# Editing a minibinder against an archaeal NusA

The starting design was a 73-residue minibinder for which the model found no reliable placement on its target, the probable transcription termination protein NusA from a Candidatus Aenigmatarchaeota archaeon. All structures and binding outcomes here were predicted by computer, and none was measured.

Target sequence, possibly a single domain: MTIRLNTEAIRIVALFEQITGVAVKDCITDNDSVYFLVEPKKLGLAIGKGGVTIKTLKKMLGREIKVFEYADTPQGLIKNLIPQAREIKINNDQAEIQVNFKDRAAVIGRGGKNINMVKEFLYRMFKIKDIRLR

Starting binder: METLVEFDDEEEAFEFLESLIEELSKFNGINASKKTIKKGLPILRKMGTIDDNGHFIFTFSAIKKFIKFVLNQ

The two are predicted to dock like this:
Amino acid sequence: MTIRLNTEAIRIVALFEQITGVAVKDCITDNDSVYFLVEPKKLGLAIGKGGVTIKTLKKMLGREIKVFEYADTPQGLIKNLIPQAREIKINNDQAEIQVNFKDRAAVIGRGGKNINMVKEFLYRMFKIKDIRLR
Amino acid sequence: METLVEFDDEEEAFEFLESLIEELSKFNGINASKKTIKKGLPILRKMGTIDDNGHFIFTFSAIKKFIKFVLNQ
Repeated sequence: MTIRLNTEAIRIVALFEQITGVAVKDCITDNDSVYFLVEPKKLGLAIGKGGVTIKTLKKMLGREIKVFEYADTPQGLIKNLIPQAREIKINNDQAEIQVNFKDRAAVIGRGGKNINMVKEFLYRMFKIKDIRLR
Repeated sequence: METLVEFDDEEEAFEFLESLIEELSKFNGINASKKTIKKGLPILRKMGTIDDNGHFIFTFSAIKKFIKFVLNQ
């Protein structure tokens, strides 16, 4: 499977990798935020002690930064993107994700921002076309 | 999985990469010369391909290797 990055994403990823030393698997941006998928087990390196590395990146990019670990399975990636996920069922190109009722608003995010980011990563990585919160 | 980087043409790719390297050089406190960047561009040109739509394509891996080469000069 081939992923294509635009020039803005290339610049952001190059700066991230230069500063953190951690390889980026994928990057999604919106007006306010940048979302990274990084190599497994490298999240601590990307954040840095006391969050200093991420703070430097926030200043350079002028955006909020969120970093998540990549996983080789849809279930693993969902769990990394949605720590609140309890049960995850994958059926062909659909994912059903069980979360506690109290957590649903946080998983969806303001204006659906968080769930849309999750949907986009899952489609790009695993061709998951539909996500249902239960 | 192979990550690709797409540009409209070769000239766009080279202008973008030159600008990016200048930015990265300033951040690291290194003053990468335009001469060094220009020496590396022919090598990078050989690593690119043209897709079915006429766009100039690199692997992201190739771009990262090029950037490291220029910054370490």

Each variant was built on, and compared with, the best design up to that point, called the working design. Residues belong to the binder unless marked as the target's.

## 1. p.Leu4Ile and p.Glu23Trp

Together, p.Leu4Ile and p.Glu23Trp were expected to enhance affinity greatly, and both were kept. The binder now had a defined position. Ile4, in strand 1, lay against target Thr2 and Arg4 and made backbone hydrogen bonds with target Ile3 and Leu5. Trp23, in helix 1, covered target Arg11, Leu15 and Leu61. A β-branched residue suits strand pairing and an indole can bury nonpolar surface, so either edit could have contributed.

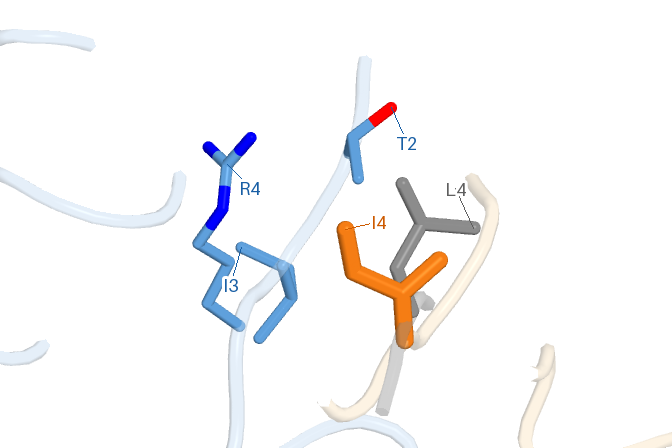
p.Leu4Ile beside target Thr2, Ile3 and Arg4, with the old side chain gray, the new one orange and the target's residues blue. These views use one predicted model apiece and draw its polar contacts as dashes; the text follows the consensus of the predictions, so the two can differ.

## 2. p.Phe16Leu and p.Leu20Phe

The pair p.Phe16Leu and p.Leu20Phe was predicted to be severely damaging. In helix 1, Phe16 had rested on target Thr7, Ile10 and Arg11, with Leu20 against the same arginine. Once the two side chains traded places, the binder could not be placed reliably, suggesting that the position of the bulk mattered more than overall hydrophobicity.

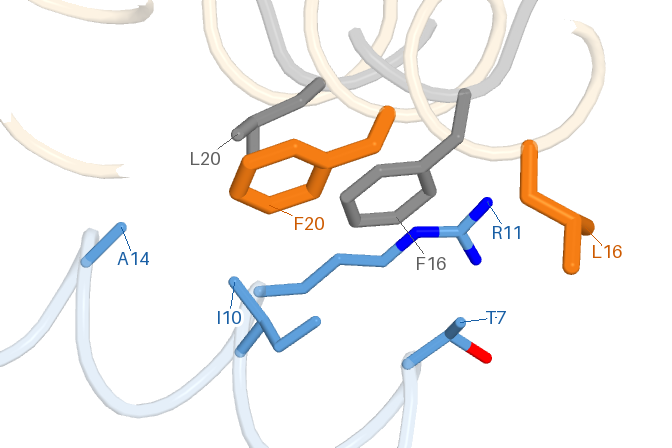
p.Phe16Leu and p.Leu20Phe with target Thr7, Ile10, Arg11 and Ala14.

## 3. p.Glu6Asp and p.Lys64Arg

Combining p.Glu6Asp with p.Lys64Arg was predicted to be tolerated, without a clear gain, so neither was adopted. Asp6 preserved the salt bridge to target Arg4. In helix 3, Arg64 preserved the one to target Glu17, also packing against it and hydrogen bonding to the backbone of target Val24. Further hydrogen bonds appeared elsewhere, but the extra contacts brought no evident benefit.

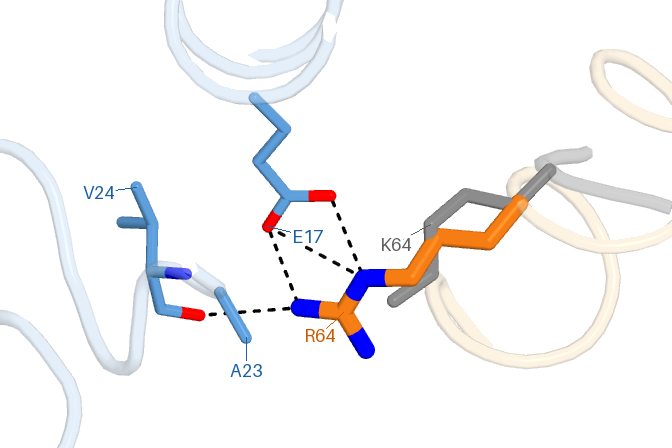
p.Lys64Arg near target Glu17, Ala23 and Val24.

## 4. p.Glu2Asp and p.Leu20Gln

With p.Glu2Asp and p.Leu20Gln, affinity was expected to be sharply reduced, and no dependable complex emerged. Glu2 had bonded to target Met1 and Ile3 through its backbone, while Leu20 had leaned on target Arg11. Aspartate's low strand propensity or glutamine's polarity at a packing position could each have been responsible.

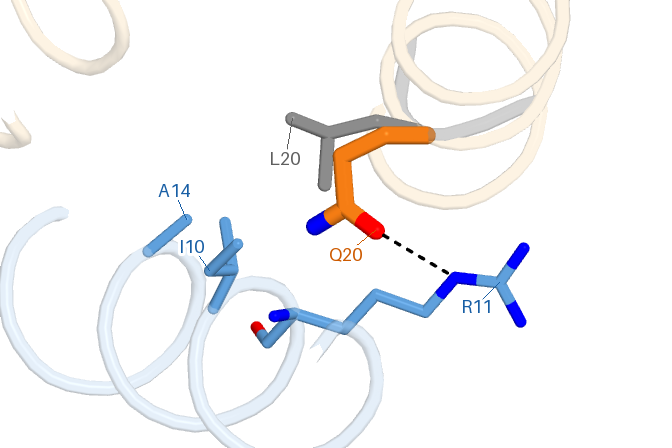
p.Leu20Gln with target Ile10, Arg11 and Ala14.

## 5. p.Glu6Arg and p.Leu24Ile

The variant carrying p.Glu6Arg and p.Leu24Ile was predicted to be highly damaging. Arg6 still touched target Arg4, but a salt bridge had become two neighboring positive charges. Ile24 retained leucine's contacts with target Ala14 and Leu15 and added target Gln18. Repulsion was a likely cost, though β-branching in helix 1 may have added to it.

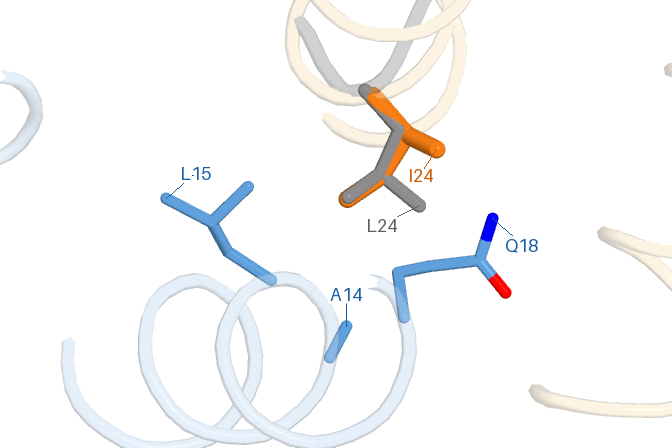
p.Leu24Ile beside target Ala14, Leu15 and Gln18.

## 6. p.Glu2Lys and p.Trp23Arg

Introducing p.Glu2Lys and p.Trp23Arg was expected to reduce affinity greatly, and left the binder's position uncertain. Glu2 had used backbone hydrogen bonds, which lysine can also make. Arg23 seemed the likelier culprit, since it put a positive charge where tryptophan had met target Arg11, Leu15 and Leu61.

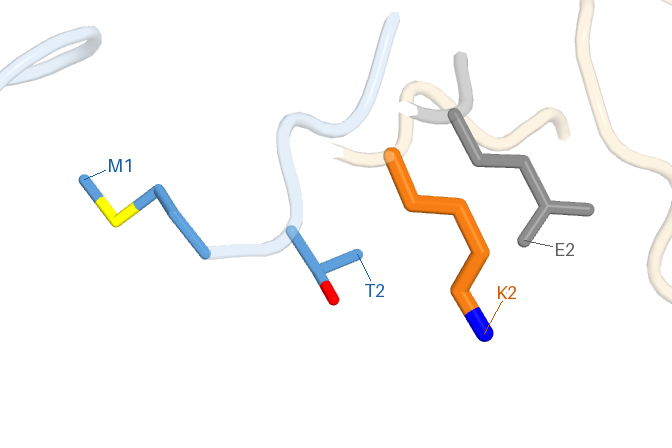
p.Glu2Lys next to target Met1 and Thr2.

## 7. p.Trp23Tyr and p.Lys64Thr

For p.Trp23Tyr with p.Lys64Thr, the prediction was severe damage, with no settled binding mode. Tyrosine offered a smaller ring to the patch around target Arg11 and Leu61, and threonine could not reproduce Lys64's salt bridge to target Glu17. The two effects could not be separated.

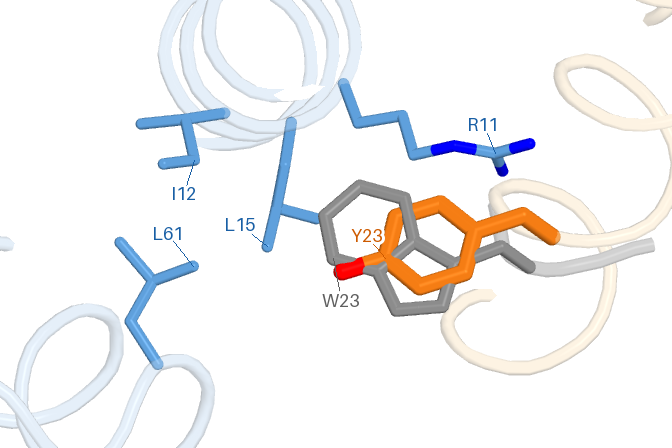
p.Trp23Tyr with target Arg11, Ile12, Leu15 and Leu61.

## 8. p.Phe16Trp and p.Ile67Tyr

The enlargements p.Phe16Trp and p.Ile67Tyr were expected to reduce affinity steeply. Trp16 stayed on target Thr7 and Ile10 but lost phenylalanine's contact with target Arg11. In helix 3, Tyr67 pressed against target Ala14, which isoleucine had only grazed. Either larger ring may have disturbed the fit against the target helix.

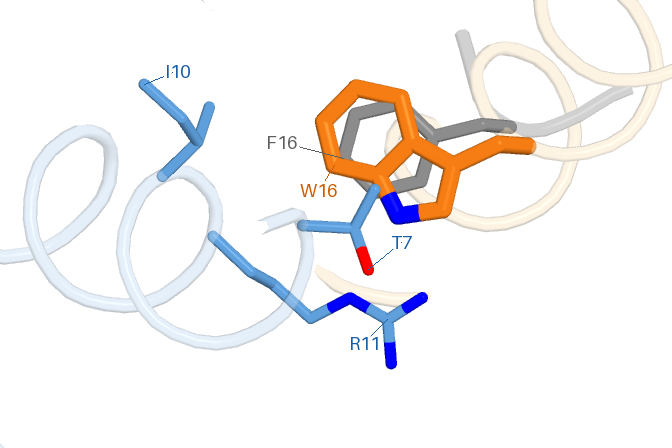
p.Phe16Trp near target Thr7, Ile10 and Arg11.

## 9. p.Leu20Tyr and p.Leu24Tyr

Making both p.Leu20Tyr and p.Leu24Tyr was predicted to be very damaging. Leu20 had met target Arg11, and Leu24, a helical turn away, had met target Ala14 and Leu15. The model could no longer dock the binder convincingly, perhaps because bulky rings with polar tips did not fit between the helices.

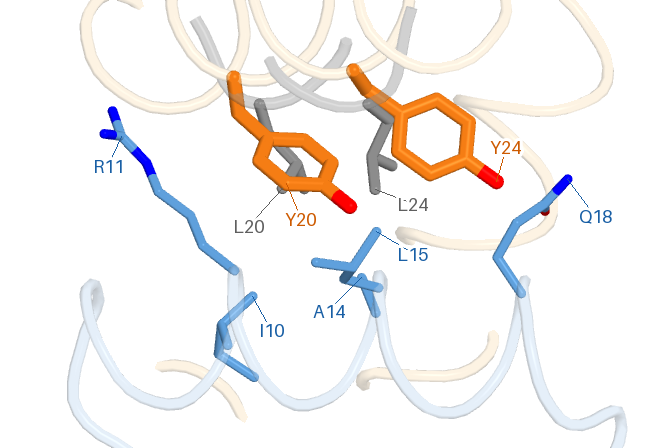
p.Leu20Tyr and p.Leu24Tyr with target Ile10, Arg11, Ala14, Leu15 and Gln18.

## 10. p.Phe7Leu and p.Phe16Met

A large reduction in affinity was expected from p.Phe7Leu and p.Phe16Met. The two phenylalanines had converged on target Thr7 from strand 1 and helix 1, with Phe16 also reaching target Ile10 and Arg11. Without them the complex was poorly defined. Aliphatic side chains may have been poor substitutes for one or both flat, rigid rings.

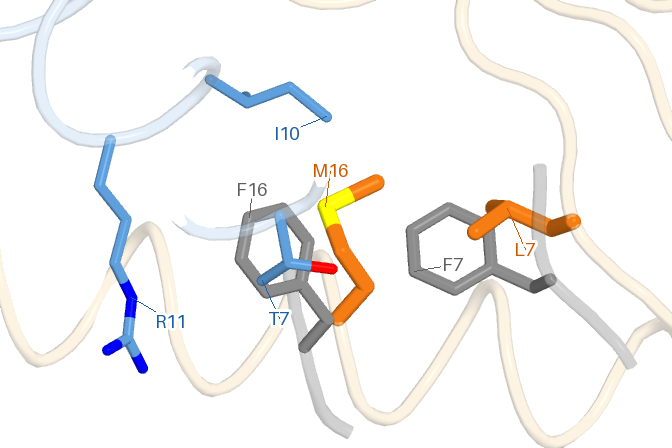
p.Phe7Leu and p.Phe16Met beside target Thr7, Ile10 and Arg11.

## 11. p.Met1Ser and p.Glu2Lys

The edits p.Met1Ser and p.Glu2Lys were predicted to be advantageous and entered the working design. The binder's Met1 had touched target Met1, Ile3 and Met125, whereas Ser1 touched only the first. Lys2 maintained the backbone bonds to target Met1 and Ile3. These contacts did not explain the gain, but lysine's acceptance here strengthened the case against Arg23 in variant 6.

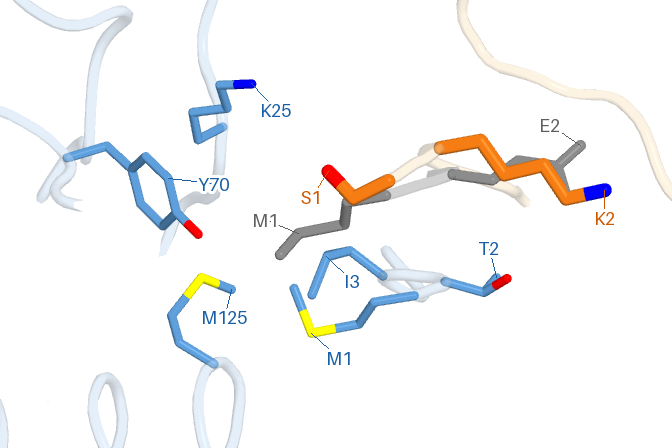
p.Met1Ser and p.Glu2Lys with target Met1, Thr2, Ile3, Lys25, Tyr70 and Met125.

## 12. p.Thr3Leu and p.Phe60Tyr

Adding p.Thr3Leu and p.Phe60Tyr was expected to enhance affinity, and both were carried forward. Leu3 reached target Ile3 as well as threonine's partner, target Leu5. Tyr60, in helix 3, spanned target Ile10, Val13, Ala14 and Glu17, as phenylalanine had. Ser1 also gained a hydrogen bond to the backbone of target Lys25. Broader nonpolar packing along the strand was a plausible cause, though neither edit was tested alone.

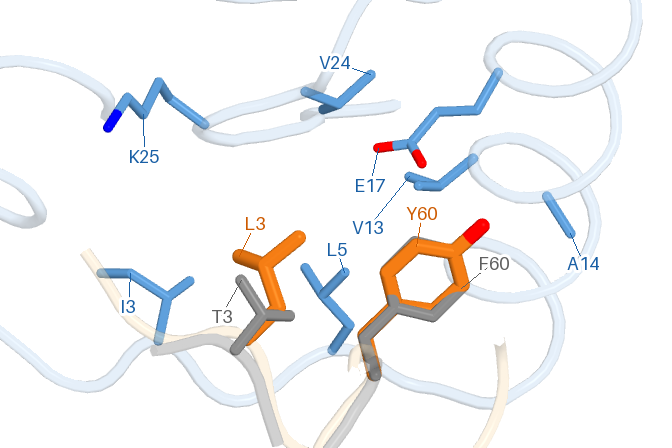
p.Thr3Leu and p.Phe60Tyr with target Ile3, Leu5, Val13, Ala14, Glu17, Val24 and Lys25.

## 13. p.Phe27Leu and p.Ser33Thr

Pairing p.Phe27Leu with p.Ser33Thr was predicted to be damaging. Phe27, in helix 1, had bridged target Leu15 and Met60, but leucine reached only the methionine, and Leu24 also lost target Leu15. Loop residue 33 made no consistent contact in either form, so poorer coverage of this hydrophobic patch was the likelier cause.

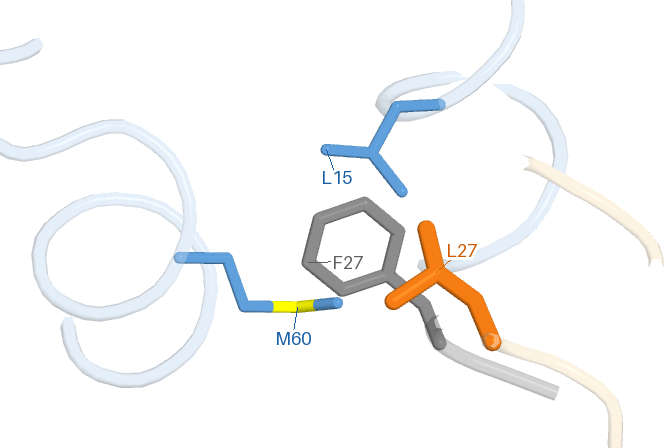
p.Phe27Leu beside target Leu15 and Met60.

## 14. p.Glu10Gln and p.Leu24Ile

Affinity was expected to be reduced by p.Glu10Gln and p.Leu24Ile. Neither Glu10 nor Gln10 engaged the target steadily, while Ile24 again added target Gln18 to its contacts with target Ala14 and Leu15. The contacts left the loss unexplained; isoleucine's lower helix propensity and the removed charge were both candidates.

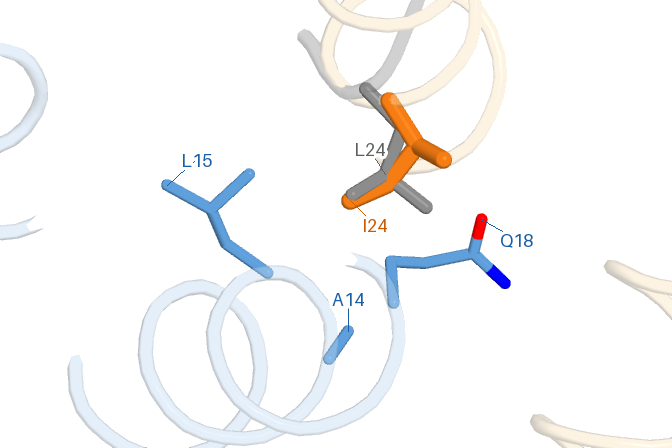
p.Leu24Ile with target Ala14, Leu15 and Gln18.

## 15. p.Trp23Glu and p.Leu24Ile

The combination of p.Trp23Glu and p.Leu24Ile was predicted to be roughly neutral, and the working design stayed as it was. Trp23 had by now been resting on target Arg11 and Leu61; Glu23 formed a salt bridge with that arginine and touched target Leu15. Ile24 exchanged target Ala14 and Leu15 for target Gln18. Other contacts shifted too, with Ser19 losing its hydrogen bond to target Arg11. The new charge pair may have offset these losses, so tryptophan appeared replaceable in this setting.

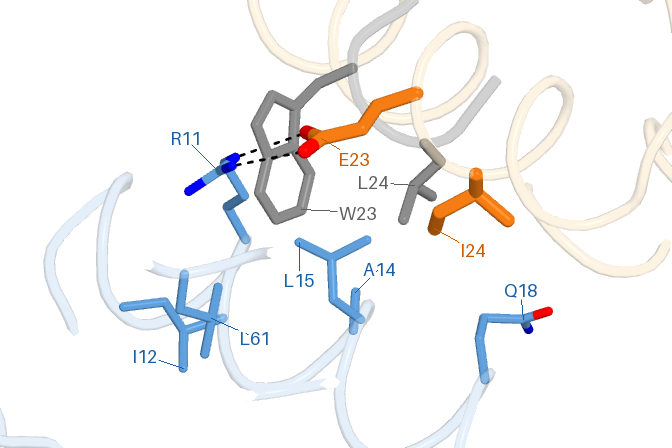
p.Trp23Glu and p.Leu24Ile near target Arg11, Ile12, Ala14, Leu15, Gln18 and Leu61.

## 16. p.Ile4Val and p.Leu24Met

Together, p.Ile4Val and p.Leu24Met were expected to reduce affinity. Val4 retained isoleucine's packing partners and backbone bonds on the target strand, albeit with one carbon fewer. Met24 stayed on target Ala14 but traded target Leu15 for the polar target Gln18. Either edit could have lessened nonpolar burial.

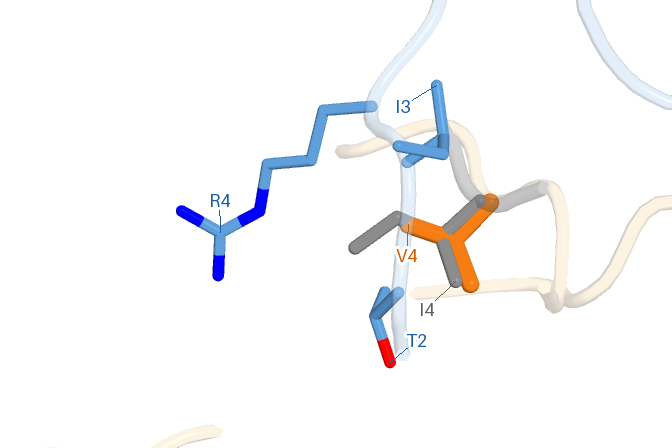
p.Ile4Val beside target Thr2, Ile3 and Arg4.

## 17. p.Ser1Met and p.Trp23Glu

The reversions p.Ser1Met and p.Trp23Glu were predicted to be damaging. Methionine lay against target Ile3, Lys25 and Met125 but lacked serine's hydrogen bond to the backbone of that lysine. Glu23 again paired with target Arg11 and gave up target Leu61, while Leu24 lost target Ala14 and Phe27 moved from target Leu15 to target Ile19. Comparison with variant 15 cast suspicion on the methionine, although residue 24 differed as well.

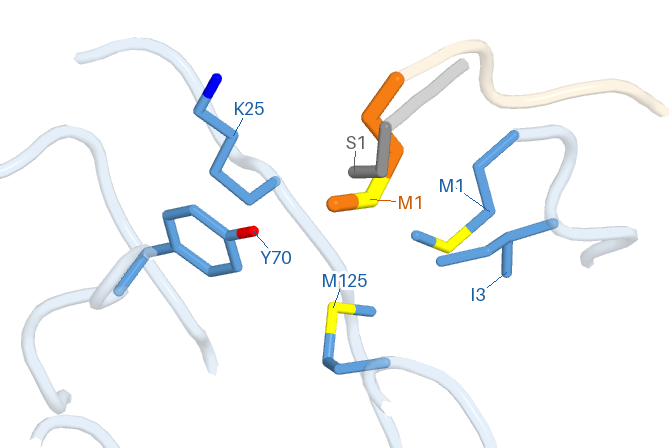
p.Ser1Met with target Met1, Ile3, Lys25, Tyr70 and Met125.

## 18. p.Glu6Gln and p.Phe16Tyr

With p.Glu6Gln and p.Phe16Tyr, reduced affinity was expected. Gln6 remained against target Arg4 without the salt bridge. Tyr16 held on to target Thr7 and Ile10 and hydrogen bonded to the threonine's backbone, but lost target Arg11. The new bond apparently did not repay what was given up at the two arginines.

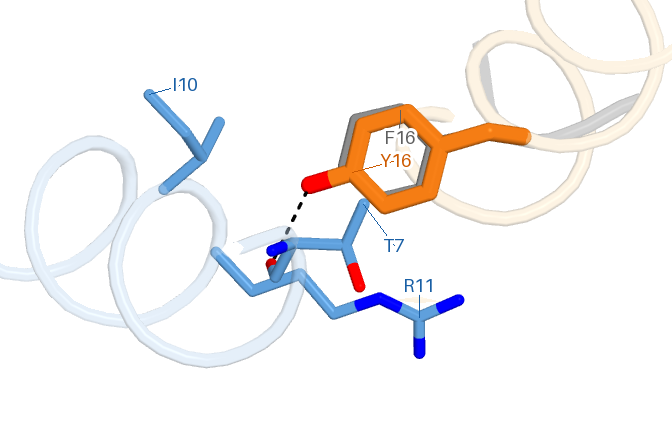
p.Phe16Tyr near target Thr7, Ile10 and Arg11.

## 19. p.Val5Asn and p.Leu20Phe

The pair p.Val5Asn and p.Leu20Phe was predicted to be severely damaging, leaving no trustworthy binding geometry. Val5 had sat on target Ile10 and Leu20 on target Arg11. Asparagine is polar and a weak strand former, and Phe20 had also featured in the large loss of variant 2, so both edits were suspect.

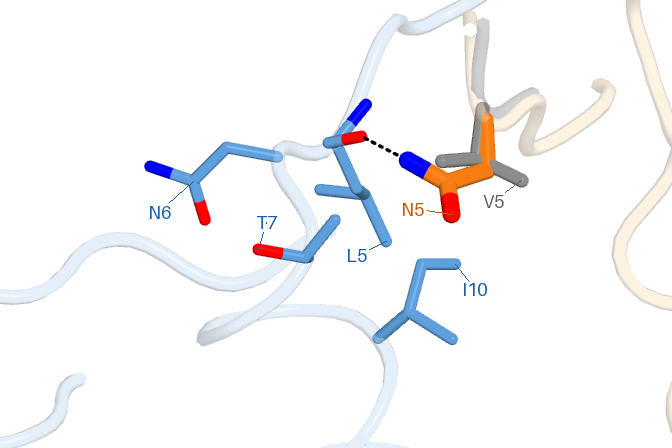
p.Val5Asn with target Leu5, Asn6, Thr7 and Ile10.

## The resulting design

The best design was variant 12, carrying p.Met1Ser, p.Glu2Lys, p.Thr3Leu, p.Leu4Ile, p.Glu23Trp and p.Phe60Tyr. Its interface was modelled with confidence, and its predicted binding was far better than that of the starting design.

Final binder: SKLIVEFDDEEEAFEFLESLIEWLSKFNGINASKKTIKKGLPILRKMGTIDDNGHFIFTYSAIKKFIKFVLNQ

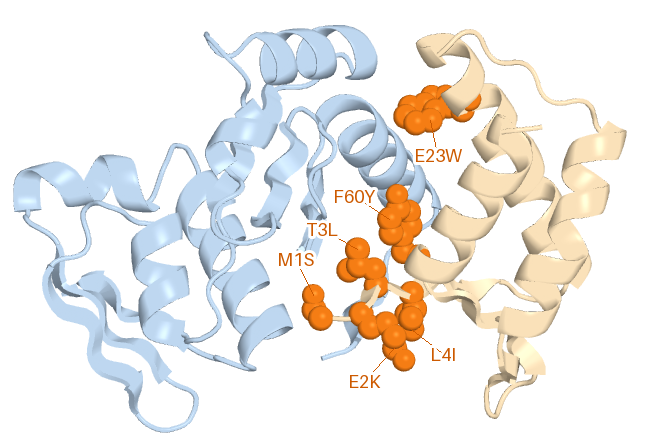
The whole final complex, with the target pale blue, the binder pale orange and side chains that differ from the start as orange spheres.

## What this target wants from a binder

The predictions favored a strand paired with the target's N-terminal strand, alongside helices covering the target helix from Thr7 to Gln18. Because edits came in pairs, preferences at single positions remain inferences.

In the binder's strand, positions 2 and 4 supplied the backbone pairing. The favored arrangement had a small polar Ser1 and Lys2, followed by nonpolar Leu3, Ile4 and Val5 and aromatic Phe7. It also had an acid at position 6 facing target Arg4 and, in helix 3, a base at position 64 facing target Glu17. At those two sites, charge seemed to matter more than exact identity.

On the helices, the predictions favored phenylalanine at 16, leucines at 20 and 24, and aromatic rings at 27 and 60, over target Leu15 and Met60 and target Ile10 to Glu17 respectively. Ser19 added a hydrogen bond to target Arg11. Position 23 could meet that arginine with tryptophan or, in one setting, glutamate.

The predictions argued against positive charges facing target Arg4 or Arg11, removal of either salt bridge, polar residues at 5 or 20, and rings at 20 or 24. Every variant that replaced Phe16 or Leu20 was expected to bind less well, even when it gained a hydrogen bond.